# Designing a minibinder against a bacterial thioesterase-like protein

The target is a bacterial fluoroacetyl-CoA-specific thioesterase-like domain-containing protein.

Target sequence: MRTPIAVGETHTMTYVVPDNRCVPDVFPESPEFQTVPRVFATAYMVGAAEWACMEALRPHLEDGETSVGVHVDLSHTAATLPGMTVRYECTVSQVEGRTIWWDVQAFDDLGPIGSGRHARAVLDQERFLAGVDKRADQAGVSRVPR

Starting binder: HHNDEREEELRKEWIRKRQEIQREKHDDIMKYEKKLRKKVKKEGRSNEEFNEEFVKKAFELAKEYREKEDELHEEYRKKLQ

Computed backbone of the complex, before any changes:
């Protein structure tokens, strides 16, 4: 890694919720998802939490390093509407070799909307892709485009 | 000990300056969102058209601010040496 990442290191990311990150948008083909009111989807809320941790980690990565999510444990406890801002506060809680853990808290303009933990593993991108290619060949599907 | 305190002070300053960049990015995104929403309403255009233009601009802004963050992080990295 380019610089060490330390327990207690904090990062804040803000995310203005677009109109098309609501529950029905997650699976347009799902009749079940189309029955839910247009509020910020938990799937996108979780994805934005991952994004915040990816931002926190990015400066510490060397060229040719990537990270993959290996754990998500988040509660989503309030409904946020499009046009509102969500603020993610991520704190490094543990460093286990090349696996980084964050405590994540999320707030909208009116207060807390979720919290929990996320972990990412730092990997060599070429080695990771070689393993993915092997899986693609074994499954008889196209390899990831380069 | 003395190096630990110095490095902690450098890390705190880097985090503080990074937060400033994040605030500037947020302000630019919000300003653009408001401007675009007024334009789309005035022209009677769809929410789909709004979303497409907004996401494109948000991506461009994120890239510009990434460059600022990279410069800031390089300054921090050099001071750690």
């Amino acid at each position: 890694m380019r610089t060490p990442i330390a327990v207690g290191e904090t990062h804040t990311m803000t995310y203005v919720v677009p109109d098309n990150r609501c529950v029905p948008d997650v699976f347009p083909e799902s009749p079940e998802f189309q029955t839910v009111p247009r509020v910020f989807a938990t799937a996108y809320m979780v994805g934005a939490a991952e994004w915040a941790c990816m931002e926190a980690l990015r400066p510490h990565l060397e060229d040719g390093e990537t990270s993959v999510g290996v754990h998500v444990d988040l509660s989503h406890t309030a409904a946020t509407l499009p046009g509102m801002t969500v603020r993610y506060e991520c704190t490094v809680s543990q460093v286990e070799g090349r696996t980084i853990w964050w405590d994540v808290q999320a707030f909208d303009d009116l207060g807390p909307i979720g919290s929990g933990r996320h972990a990412r593993a730092v990997l060599d991108q070429e080695r990771f892709l070689a393993g993915v290619d092997k899986r693609a060949d074994q499954a008889g599907v196209s390899r990831v485009p380069r | 000990h003395h190096n630990d305190e110095r490095e902690e002070e450098l890390r705190k300053e880097w985090i503080r300056k990074r937060q400033e960049i994040q605030r500037e990015k947020h302000d630019d995104i919000m300003k653009y969102e408001k401007k675009l929403r007024k334009k789309v309403k005035k022209e009677g255009r769809s929410n789909e058209e709004f979303n497409e233009e907004f996401v494109k601009k948000a991506f461009e802004l994120a890239k510009e601010y990434r460059e600022k963050e990279d410069e800031l992080h390089e300054e921090y990295r050099k001071k750690l040496q």

Every structure and binding outcome here is predicted by modelling, not measured.

## W14Y and H73Y

Binder Trp14, in helix 1, rests against target Glu9, Pro59 and His60. Binder His73, in helix 2, touches target Arg2 and hydrogen-bonds to Thr3 and the Pro59 backbone. Would the W14Y/H73Y variant lose grip?

Result: Yes, its predicted grip loosens greatly, and no reliable binding arrangement emerges. The paired changes leave each tyrosine's share unclear.

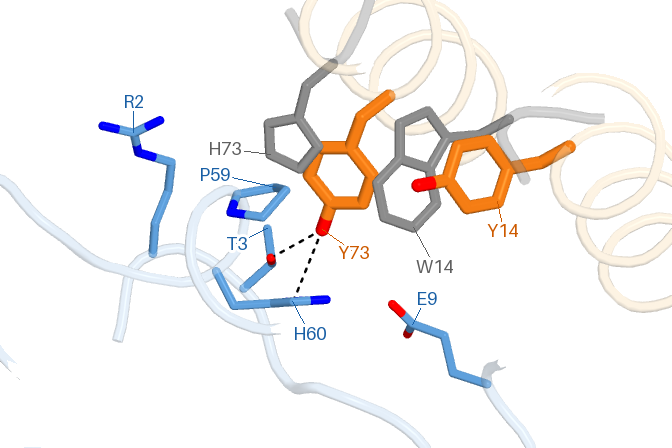
W14Y and H73Y near target Thr3, Glu9 and Pro59, with old side chains gray, new ones orange and target residues blue. The close-ups each come from a single predicted structure, whose polar contacts are dashed; a bond that most other predictions lack is treated as absent in the text.

## H73E

Does H73E alone, replacing the binder ring beside target Arg2, Thr3 and Pro59, make the binder stick better?

Result: No, predicted binding is much worse, with no dependable placement. Glutamate probably cannot reproduce histidine's combination of ring packing and hydrogen bonding.

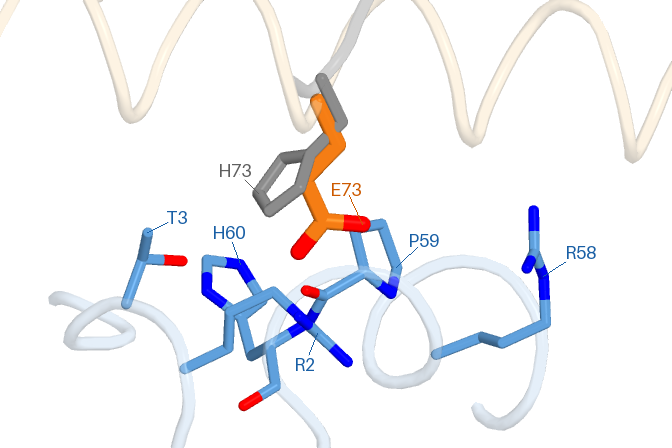
H73E, overlaid on the parent's pose, near target Arg2, Thr3 and Pro59.

## W14E

What does W14E, removing the binder's indole from target Glu9, Pro59 and His60, do to affinity?

Result: It sharply lowers predicted affinity and leaves the docking uncertain. Lost aromatic packing and repulsion from target Glu9 are plausible causes.

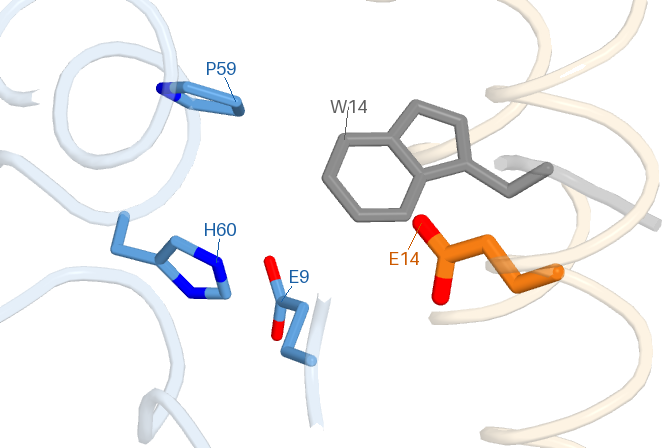
W14E near target Glu9, Pro59 and His60.

## F54Q and D70S

In binder helix 2, Phe54 touches target Val16, and Asp70 forms a salt bridge with target Arg58. Does F54Q/D70S bind more tightly than the parent sequence?

Result: No; modelled binding is far weaker, without a settled orientation. Losing the hydrophobic contact, the charge pair or both could be responsible.

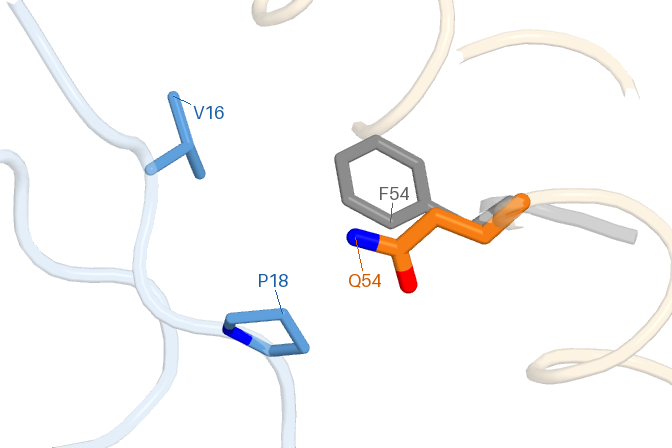
F54Q, overlaid on the parent's pose, near target Val16 and Pro18.

## I15V

Binder Ile15, in helix 1, leans on target Glu9. Briefly, how does I15V affect binding?

Result: Little effect is predicted, so isoleucine stays. Valine only grazes target Glu9 and Thr10, suggesting that isoleucine's extra carbon contributes little.

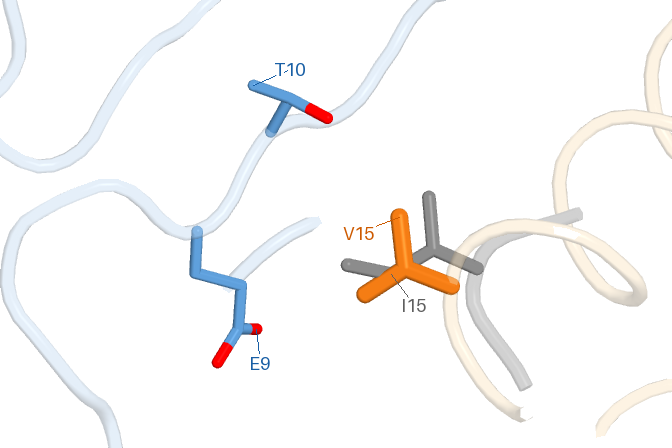
I15V near target Glu9 and Thr10.

## D70Y

Binder Asp70 pairs with target Arg58. If D70Y were the only change, would binding remain the same?

Result: No, it is predicted to decrease steeply, and no convincing complex forms. A neutral, bulky ring cannot make the salt bridge, which probably helps position helix 2.

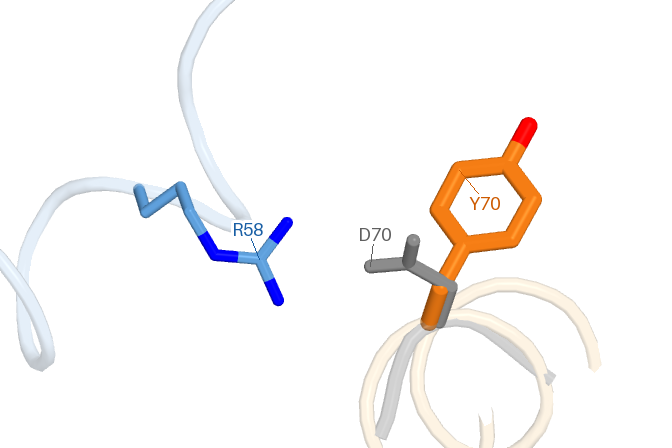
D70Y, overlaid on the parent's pose, near target Arg58.

## E33Q

Binder Glu33, in helix 1, has no lasting target contact. Would E33Q loosen the grip?

Result: No, the predicted grip tightens greatly, and this variant becomes the parent sequence. Gln33 hydrogen-bonds to target Asp109 and the Gly83 backbone. The amide likely helps by donating hydrogen bonds where an acid would be repelled.

The binder also shifts: its Arg18 pairs with target Glu9, while salt bridges to target Glu55 and Asp19 disappear.

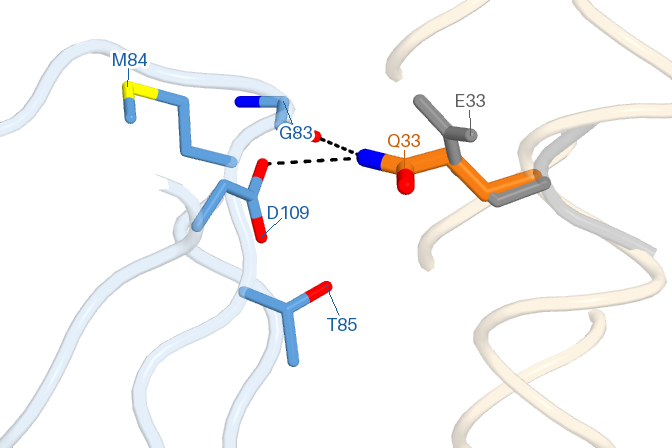
E33Q near target Gly83 and Asp109, with the old binder overlaid on the new pose.

## F54L

Binder Phe54 sits against target Val16. Does F54L make the binder stick better?

Result: Yes, predicted binding improves, and the change is kept. Leu54 still touches target Val16, while binder Gln33 gains a hydrogen bond to target Thr85. A smaller hydrophobic side chain may let this region settle more snugly.

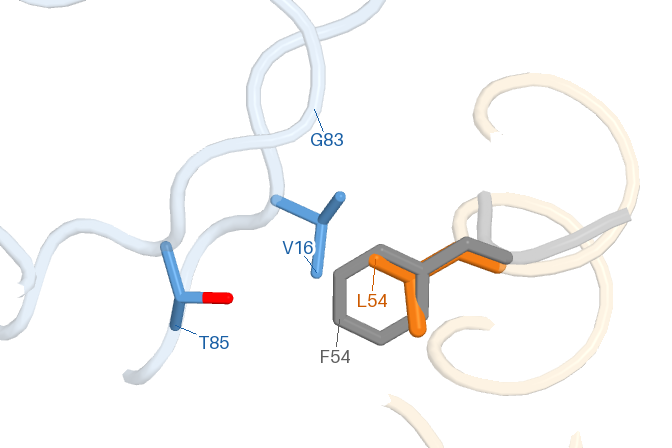
F54L near target Val16, Gly83 and Thr85.

## I15E

Binder Ile15 still contacts target Glu9. What does I15E do to affinity?

Result: It lowers predicted affinity. Glu15 keeps that contact and hydrogen-bonds to the target Thr10 backbone, but binder Trp14 loses target Pro59, and binder Gln33 loses target Asp109. Repulsion between the neighbouring acids may disturb the fit.

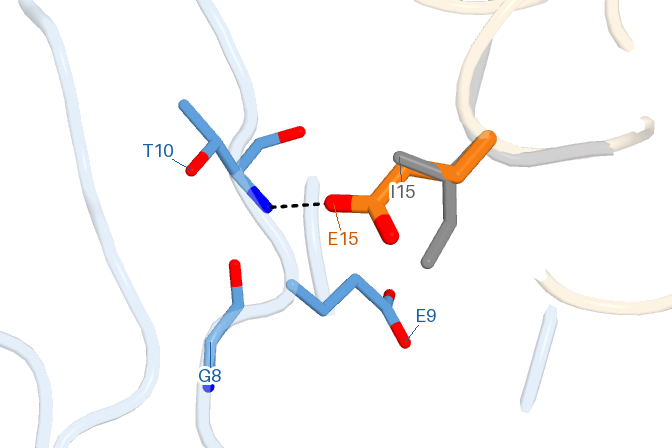
I15E near target Glu9 and Thr10.

## E48M

Binder Glu48, in helix 2, just brushes target Asp19. Does the E48M variant bind more tightly?

Result: No, computed binding is essentially unchanged, and the change is dropped. Met48 is equally peripheral, which may explain why removing the charge achieves little. Some contacts fade elsewhere without evident cost.

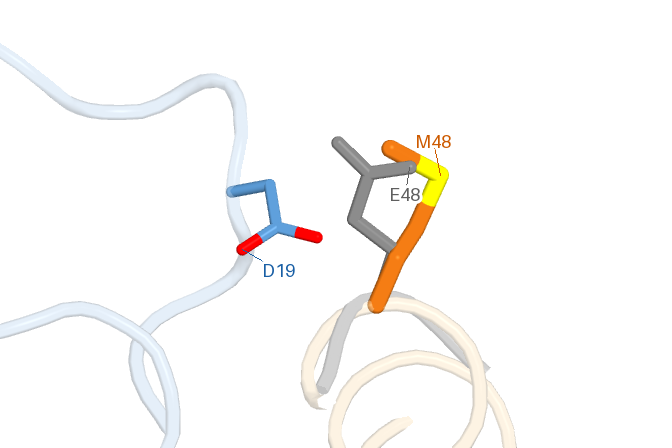
E48M near target Asp19.

## I29M

Binder Ile29, in helix 1, lies against target Thr14. In short, what does I29M mean for binding?

Result: It severely impairs predicted binding. Met29 contacts target Val16 instead, and binder Gln33 loses its bond to target Asp109. Compact, branched isoleucine may fit this strand better than flexible methionine.

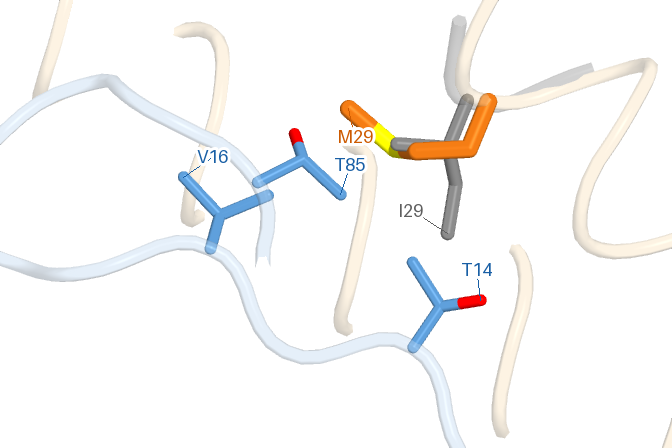
I29M near target Thr14, Val16 and Thr85.

## H26W and V55L

Binder His26, in helix 1, hydrogen-bonds to target Thr14 and touches Arg87. Binder Val55, in helix 2, meets target Val16 and Pro18. With only H26W and V55L, would binding stay the same?

Result: No, a large decrease is predicted. Leu55 keeps valine's partners, while Trp26 touches target Thr14, Thr85 and Arg87 without the hydrogen bond. Binder Gln22 loses its bonds to target His11 and Thr12. Added bulk at either position may displace the binder.

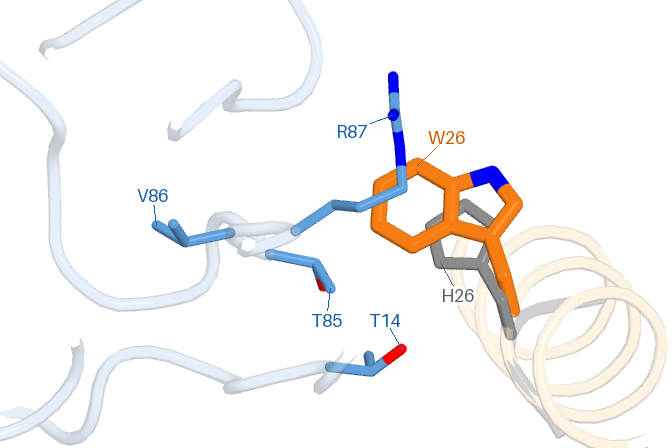
H26W near target Thr14, Thr85 and Arg87.

## Q33M

Binder Gln33 hydrogen-bonds to target Thr85 and Asp109. Would the Q33M variant lose grip?

Result: Yes, its modelled grip loosens greatly. Met33 touches target Val16 and the binder shifts, breaking polar links to target Glu9, His11 and Thr12. Methionine is also neutral, so glutamine's advantage probably involves hydrogen bonding beyond simple charge removal.

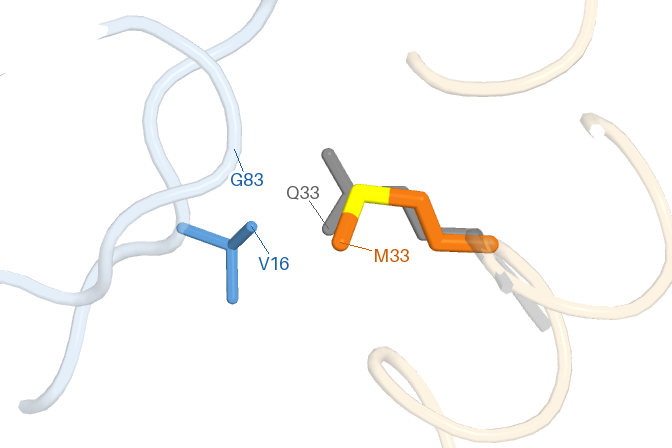
Q33M near target Val16 and Gly83, with the old binder overlaid on the new pose.

## R18V and D70E

Binder Arg18, in helix 1, pairs with target Glu9 and hydrogen-bonds to His11 and the Glu55 and Ala56 backbones. Binder Asp70 pairs with target Arg58. Does R18V/D70E stick better?

Result: No, predicted binding is far worse, with no trustworthy placement. Valine cannot replace arginine's polar network, although the longer acid at position 70 may also contribute.

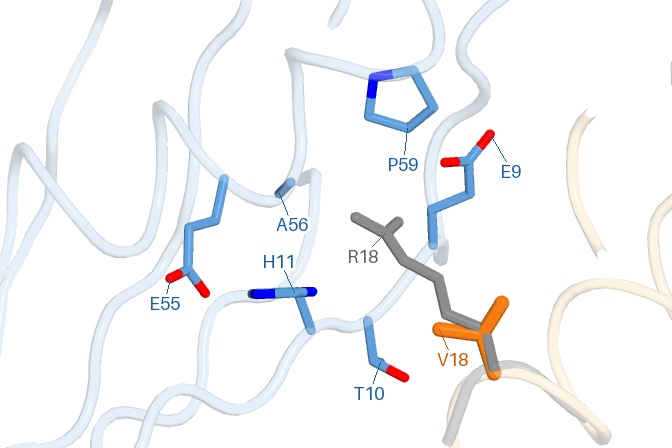
R18V near target Glu9, His11, Glu55 and Ala56.

## L54M and H73Y

Binder Leu54 touches target Val16, and binder His73 engages target Arg2, Thr3 and Pro59. What do L54M and H73Y do to affinity?

Result: They lower predicted affinity. Met54 retains its contact. Tyr73 reaches the same target residues but loses the Pro59 backbone bond, and binder Gln33 releases target Asp109. These lost bonds may matter, but neither change is isolated.

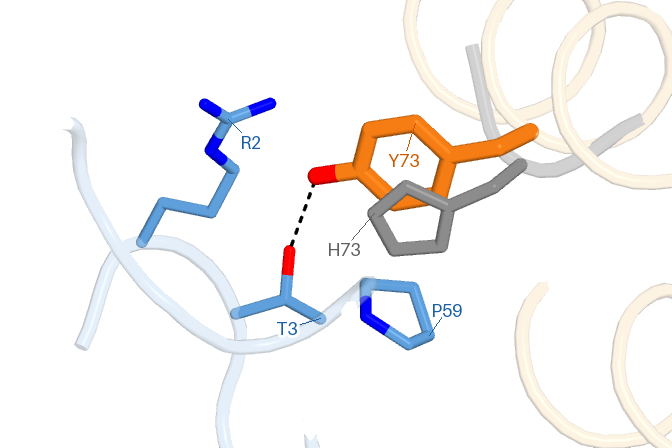
H73Y near target Arg2, Thr3 and Pro59.

## R66L and D70W

In binder helix 2, Arg66 lies against the like-charged target Arg58, which pairs with binder Asp70. Does R66L/D70W bind more tightly?

Result: No; predicted binding is weaker. Leu66 makes no stable contact, Trp70 touches target Arg2, and binder Glu74 pairs with that arginine. Relieving repulsion and adding these contacts apparently fail to offset lost links to target Arg58 and Asp109.

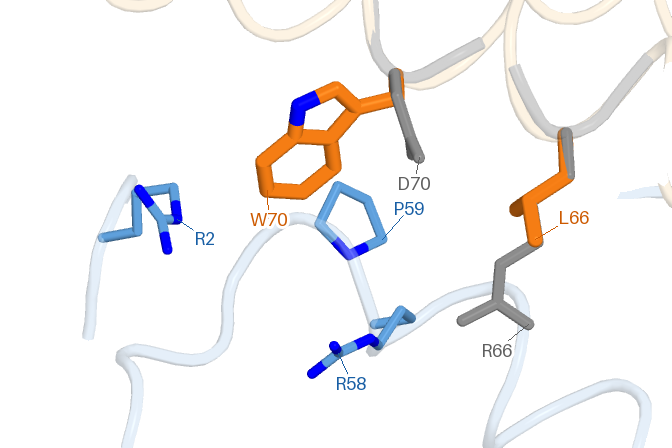
R66L and D70W near target Arg2, Arg58 and Pro59.

## N51V and R77L

In binder helix 2, Asn51 hydrogen-bonds to target Asp19, and Arg77 touches target Arg2 and Thr3. Briefly, how do N51V and R77L affect binding?

Result: They greatly improve predicted binding, and both join the parent sequence. Val51 nestles against target Pro18, Asp19, Pro82 and Gly83, while Leu77 only skims its former partners. Broader packing, less repulsion from target Arg2 or both could explain the gain.

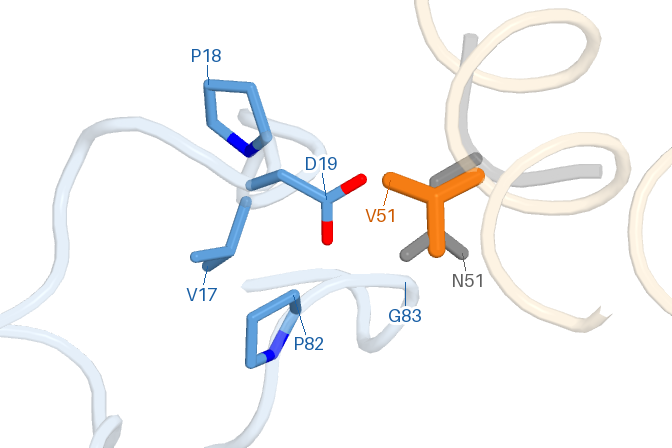
N51V near target Pro18, Asp19, Pro82 and Gly83.

## R11S and W14L

In binder helix 1, Arg11 grazes target Ala6 and Glu9, and Trp14 rests on target Pro59 and His60. With only R11S and W14L, would binding remain the same?

Result: No, it is expected to fall sharply. Neither new residue holds a target contact, and binder Gln22 loses its bonds to target His11 and Thr12. Leucine may lack tryptophan's reach, though R11S could share responsibility.

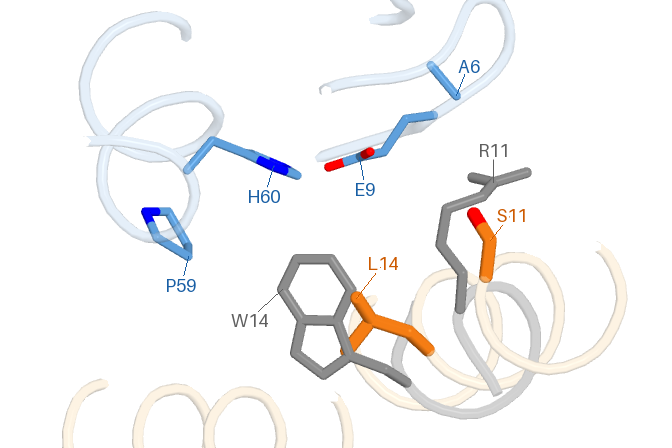
R11S and W14L near target Ala6, Glu9, Pro59 and His60.

## What this target wants from a binder

The best design carries E33Q, N51V, F54L and R77L, and is predicted to bind far better than the starting binder.

Final sequence: HHNDEREEELRKEWIRKRQEIQREKHDDIMKYQKKLRKKVKKEGRSNEEFVEELVKKAFELAKEYREKEDELHEEYLKKLQ

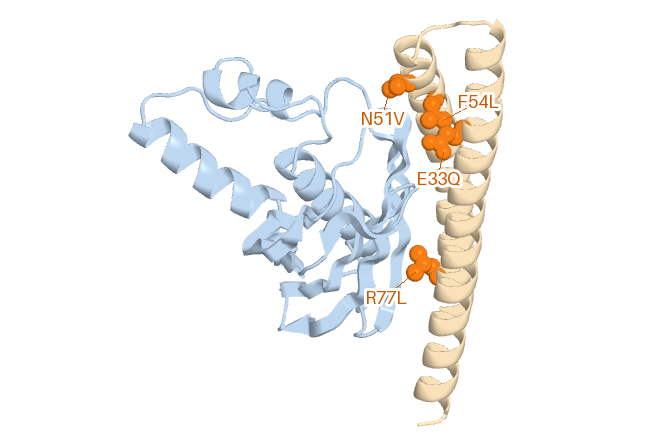
The final complex, with the target pale blue, the binder pale orange and changed side chains as orange spheres.

On binder helix 1, the predictions favor a large aromatic at 14 against target Pro59 and His60, branched isoleucine at 29 against target Thr14, and a neutral amide at 33 for target Gly83, Thr85 and Asp109. Binder Arg18, Gln22 and His26 supply polar contacts along the target strand from Glu9 to Thr14.

On helix 2, they favor leucine at 54 against target Val16, aspartate at 70 opposite target Arg58, and histidine at 73 beside target Pro59. Binder Val51 and Leu77 are supported only as a pair.

The predictions argue against acids at binder positions 14, 15, 33 and 73, methionine at 29 or 33, tyrosine at 70, and enlarging 26 and 55 together.